# Editing a minibinder against an ATP-binding cassette domain

The target is an ATP-binding cassette domain-containing protein from Micrococcaceae, and the binder is a 94-residue miniprotein. Every structure and effect described here is computed rather than measured.

Target sequence: MNDLPTITTEKLCFSYADTDVLHDITLQLTPGSILGIAGPNGSGKSTLVSLLAGLQRPQRGEIQWRGAVALVVQRSQAPDSLPLTVREVVRMGTWRCHIPRRLADKRVATAMHRVGMQGLEDRPFHAMSGGQRQRTLLAQALVQNAPTLILDEPTTGLDKESRRRIYQEVVEEAARGRAVALVSHDFHGLAICDRVMLLEAGRIVPDTMSATA

Starting design: MIKYNEETGFIYLSEEEIEELKKEIFEDSEILIVQFSGKTEDGKNVLMLVLGSFDVEPTLEQLEKLSKKFKENGYETEFYLLEDFTLAIVKEKK

The binder's strands lie across a largely hydrophobic surface. Its Leu32, Val34 and Val50 meet the target's helical Phe187, while its Phe36 and Met48 rest on the target's strand residue Val196. From the binder's loops, Phe54 reaches target Lys160, Arg163 and His188, and residues 82 to 85 run beside target His185 and Asp186. This design is the current lead at the outset.

## p.Phe36Ser and p.Ser37Leu

Would swapping the current lead for this mutant improve binding?

Prediction: No, a setback. In the lead's third strand, Phe36 covers target Val196, Met209 and Ser210, while Ser37 only grazes the target. The mutant cannot be placed with confidence. Losing the aromatic ring is a plausible cause, but the edits are not separated.

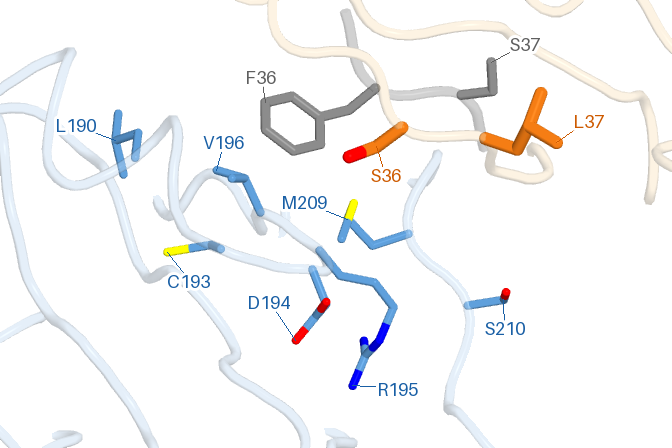
Edits p.Phe36Ser and p.Ser37Leu near target Val196, Met209 and Ser210, with old side chains gray, new ones orange and target residues blue. In every panel, a dashed line is a polar contact in that particular model; a bond that most other predictions lack is treated as absent in the text.

## p.Ser37Thr and p.Asp84Ser

Does this pair favour or disfavour binding?

Prediction: It does neither. Thr37 makes a backbone hydrogen bond with target Ser210 and touches Thr212. In the binder's loop, Ser84 gives up a salt bridge to target Arg163, escapes the like charge of Asp186 and hydrogen-bonds to the His185 backbone. Gains and losses may cancel, and the lead stays.

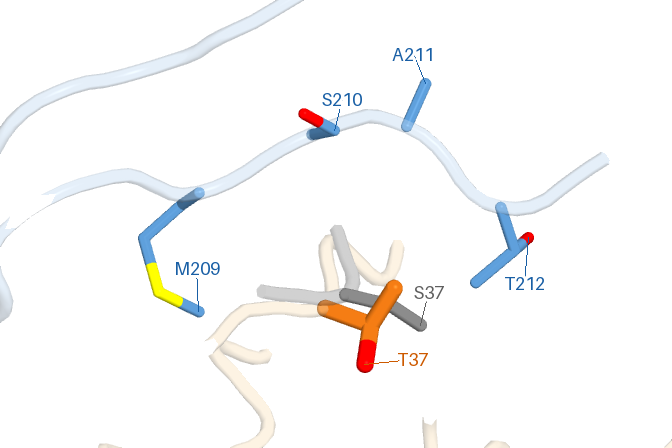
Edit p.Ser37Thr beside target Met209, Ser210, Ala211 and Thr212.

## p.Gly52Met

Put plainly, does this edit help or harm binding?

Prediction: It harms. Gly52, in the binder's fourth strand, just brushes target Phe187. With methionine there, no reliable binding arrangement emerges, perhaps because the site has no room for a long side chain.

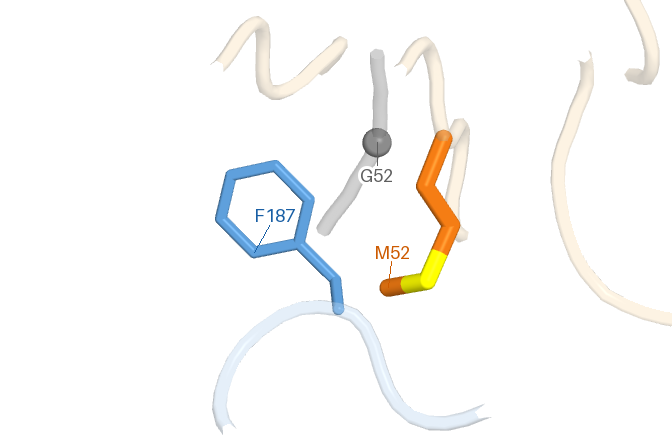
Edit p.Gly52Met beside target Phe187.

## p.Glu83Arg

Is there any binding benefit from this edit?

Prediction: No benefit, no harm. Arg83 keeps the glutamate's contact with target His185 and adds a salt bridge to Glu153. An ion pair on a loop may repay little more than the cost of displacing water, and the edit is not kept.

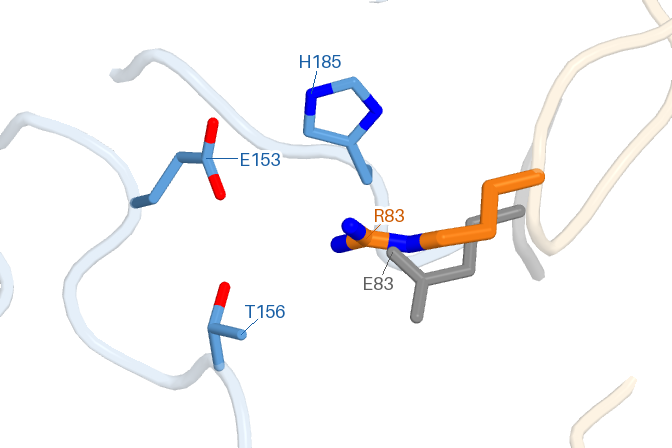
Edit p.Glu83Arg with target Glu153, Thr156 and His185.

## p.Gly38Thr and p.Phe85Met

Is this pair harmful or helpful?

Prediction: Neither, apparently. Where the strand's glycine hardly reaches the target, Thr38 touches Thr208 and hydrogen-bonds to the Met209 backbone. Met85 meets the same target residues as the phenylalanine: His185, Asp186, Phe187 and Leu190. The ring seems dispensable here, but the lead is unchanged.

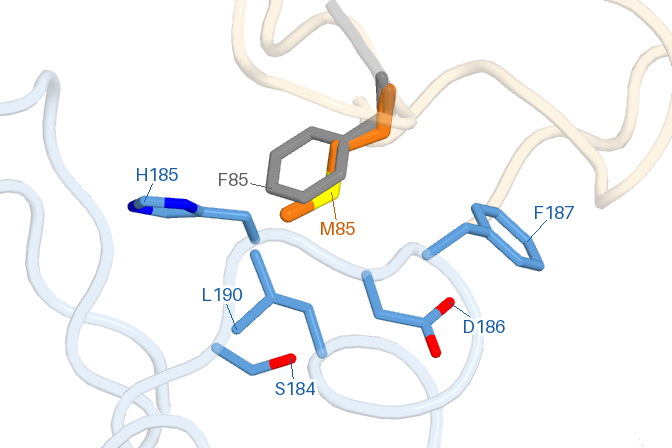
Edit p.Phe85Met among target His185, Asp186, Phe187 and Leu190.

## p.Phe36Ala and p.Glu57Asn

What is the verdict on this mutant?

Prediction: Unfavourable, with weaker binding. Alanine removes the ring that covers target Val196, Met209 and Ser210, and the mutant's placement becomes uncertain. Since the binder's Glu57 has no stable target contact, suspicion falls again on shrinking Phe36, though that edit is never made alone.

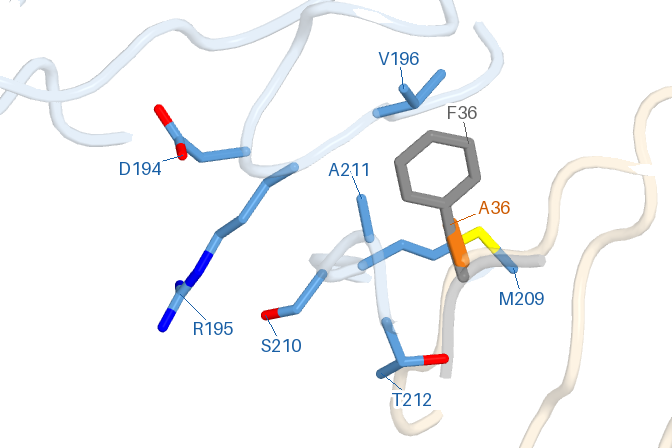
Edit p.Phe36Ala facing target Val196, Met209 and Ser210.

## p.Glu83Lys

Would this mutant be an improvement on the current lead?

Prediction: No, it is a lateral change. Lys83 only skims target His185, which the glutamate rests against. Elsewhere, binder Tyr12 and Ile89 pick up target Thr212 and Leu198. With glutamate, arginine and lysine faring alike, charge at position 83 seems to matter little, and Glu83 remains.

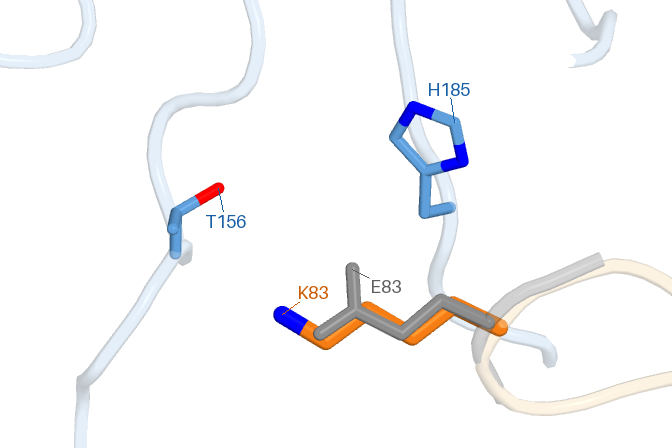
Edit p.Glu83Lys near target Thr156 and His185.

## p.Asp84Lys and p.Leu87Tyr

Do these edits favour or disfavour binding?

Prediction: They disfavour it. In the lead, Asp84 pairs with target Arg163, and Leu87, in the sixth strand, lightly touches target Ala38 and Leu198. The mutant has no dependable modelled position. Lysine might repel Arg163, or tyrosine might crowd the interface; either or both could be responsible.

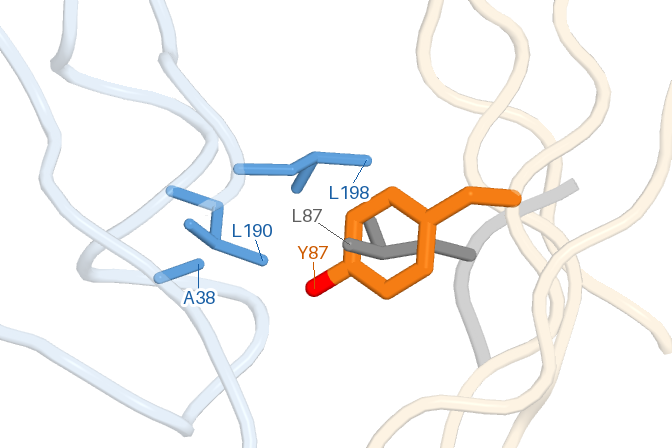
Edit p.Leu87Tyr near target Ala38, Leu190 and Leu198.

## p.Leu32Glu

Does this edit help or harm binding?

Prediction: It helps, and the mutant becomes the current lead. Glu32, in the third strand, lies against target Phe187 just as leucine does, and binder Val50 gains contact with target Leu190. Glutamate may keep the packing through its methylene groups while turning its charge toward water, but the contacts do not fully explain the gain.

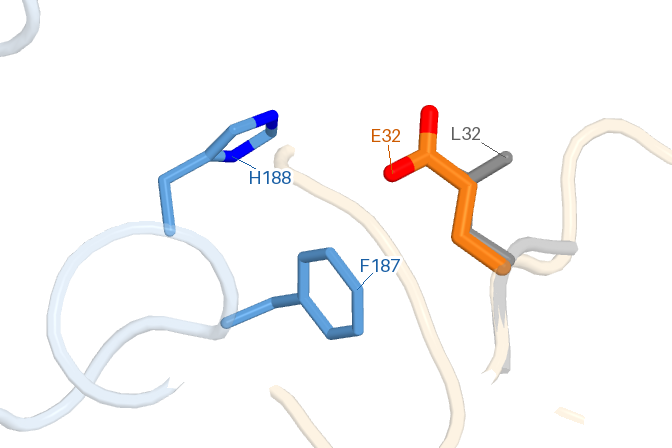
Edit p.Leu32Glu beside target Phe187 and His188.

## p.Asp84Asn

Does this edit bring any binding benefit?

Prediction: No benefit, and no harm either. In the current lead, Asp84 sits against target His185 and Asp186. Asparagine keeps the Asp186 contact and hydrogen-bonds to the His185 backbone. Removing a negative charge beside an aspartate looks attractive, but it is not enough here, so Asp84 stays.

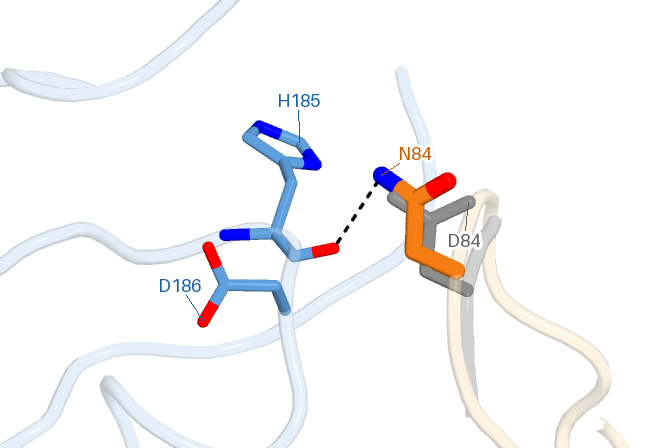
Edit p.Asp84Asn beside target His185 and Asp186.

## p.Phe54Trp

Is this edit harmful or helpful?

Prediction: Helpful, apparently, and it joins the current lead. Trp54 preserves the loop's packing on target Lys160, Arg163 and His188 and adds a hydrogen bond to His188, though binder Asp84 loses touch with target His185. Tryptophan probably suits this site because it offers a broader ring and an NH donor that phenylalanine lacks.

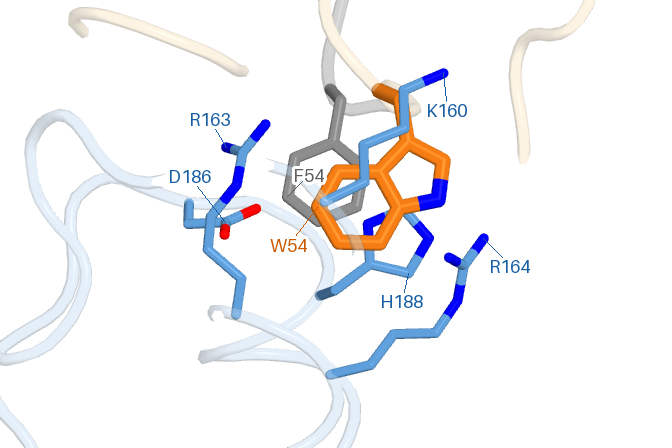
Edit p.Phe54Trp among target Lys160, Arg163, Arg164 and His188.

## p.Asp84Asn and p.Phe85Ser

What is the verdict on this pair?

Prediction: Favourable, with improved binding, so both edits are carried forward. Asp84 merely touches target Asp186, whereas Asn84 adds backbone-to-backbone hydrogen bonds with His185 and Phe187. Ser85 gives up the phenylalanine's contact with target Leu190 but hydrogen-bonds to the His185 backbone. Binder Leu82 also gains target His185 and loses Pro40.

The smaller side chain may let the two backbones draw together. Asn84 alone makes no difference in an earlier lead and Ser85 is never tried alone, so the credit stays with the pair.

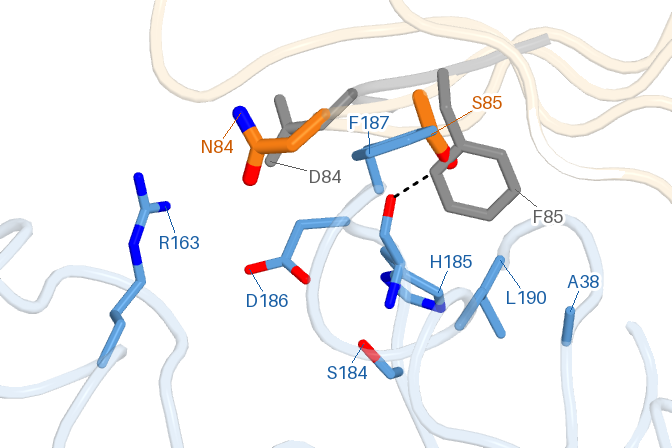
Edits p.Asp84Asn and p.Phe85Ser along target His185, Asp186, Phe187 and Leu190.

## p.Leu47Gly

Would replacing the current lead with this mutant improve binding?

Prediction: No, a large setback. Leu47, in the fourth strand, makes only glancing contact with target Met209, and glycine makes no lasting contact. However, binder Phe36, Val46 and Met48 all lose Met209 as well. Glycine favours strands poorly, so the edit may loosen the sheet that positions these neighbours.

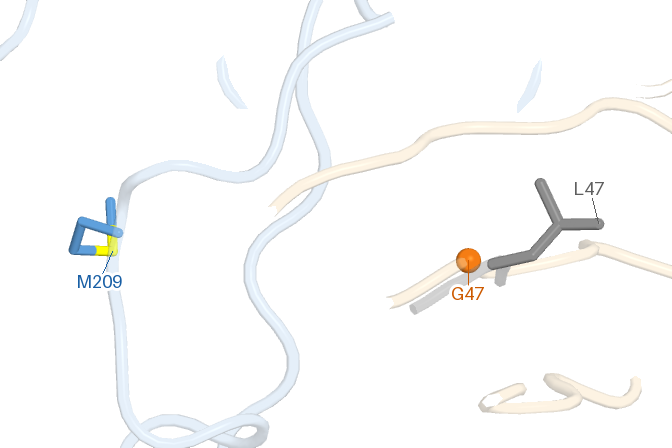
Edit p.Leu47Gly near target Met209.

## p.Ser53Asp and p.Glu78Lys

Is binding favoured or disfavoured by these edits?

Prediction: It is favoured, and both enter the current lead. Loop residue Asp53 hydrogen-bonds to target His188, which serine scarcely reaches. In the fifth strand, Lys78 forms a salt bridge with target Glu200, where glutamate has no steady partner. Binder Trp54 also gains target Tyr167, and Asp55 pairs with target Arg163, while binder Leu82 and Ser85 lose target Gly39 and Asp186, respectively. Both edits look complementary to the target, but their shares are unknown.

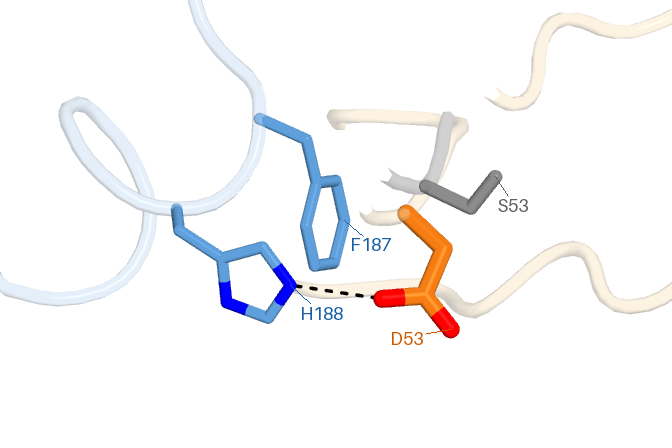
Edit p.Ser53Asp beside target Phe187 and His188.

## p.Phe10Asn

Plainly, does this edit help or harm binding?

Prediction: Neither, really. Position 10, in the second strand, has no persistent target contact with either residue, which probably explains the indifference. Binder Leu82 regains target Gly39 and binder Ser37 loses target Thr212. The edit is not adopted.

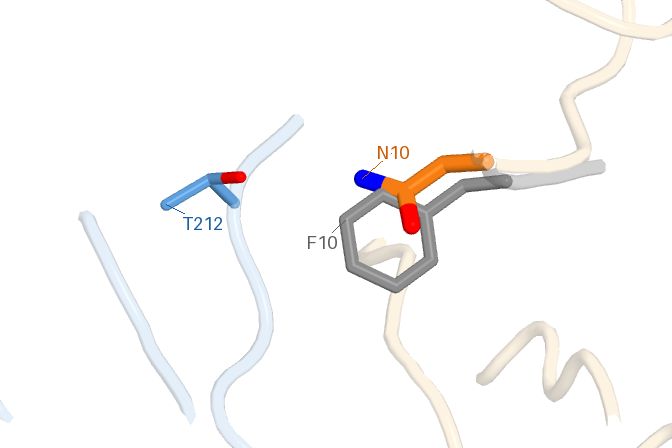
Edit p.Phe10Asn with target Thr212.

## The resulting design

The best design overall carries p.Leu32Glu, p.Ser53Asp, p.Phe54Trp, p.Glu78Lys, p.Asp84Asn and p.Phe85Ser. It is predicted to bind far better than the starting design, with a confidently modelled interface.

Final sequence: MIKYNEETGFIYLSEEEIEELKKEIFEDSEIEIVQFSGKTEDGKNVLMLVLGDWDVEPTLEQLEKLSKKFKENGYETKFYLLENSTLAIVKEKK

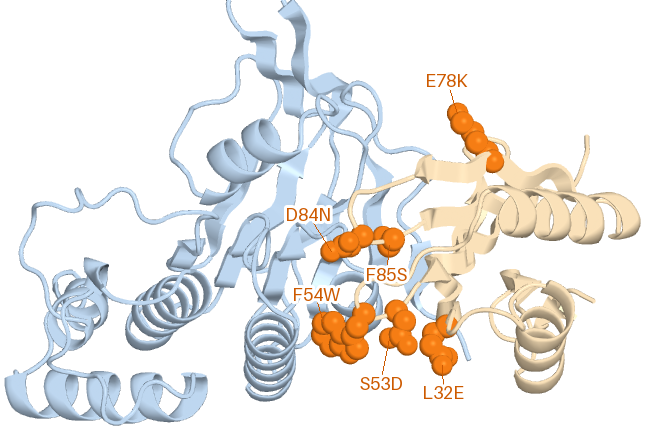
The whole final complex, with the target pale blue, the binder pale orange and side chains that differ from the start as orange spheres.

## What this target wants

The predictions favour a hydrophobic centre on a well-supported sheet. Binder Phe36 and Met48 cover target Val196 and Met209, while Val34 and Val50 cover Phe187, where glutamate outperforms leucine at position 32.

Around that centre, they favour tryptophan at binder position 54, against the target's Lys160 to Tyr167 helix and His188. They also favour two pairs: Asn84 with Ser85, bonding to the target backbone at His185 and Phe187, and Asp53 with Lys78, meeting target His188 and Glu200.

In the binder, they argue most strongly against glycine at 47, and also against methionine at 52, Lys84 combined with Tyr87 and, probably, small residues at 36. Reversing the charge at 83 or making position 10 polar is expected to change little.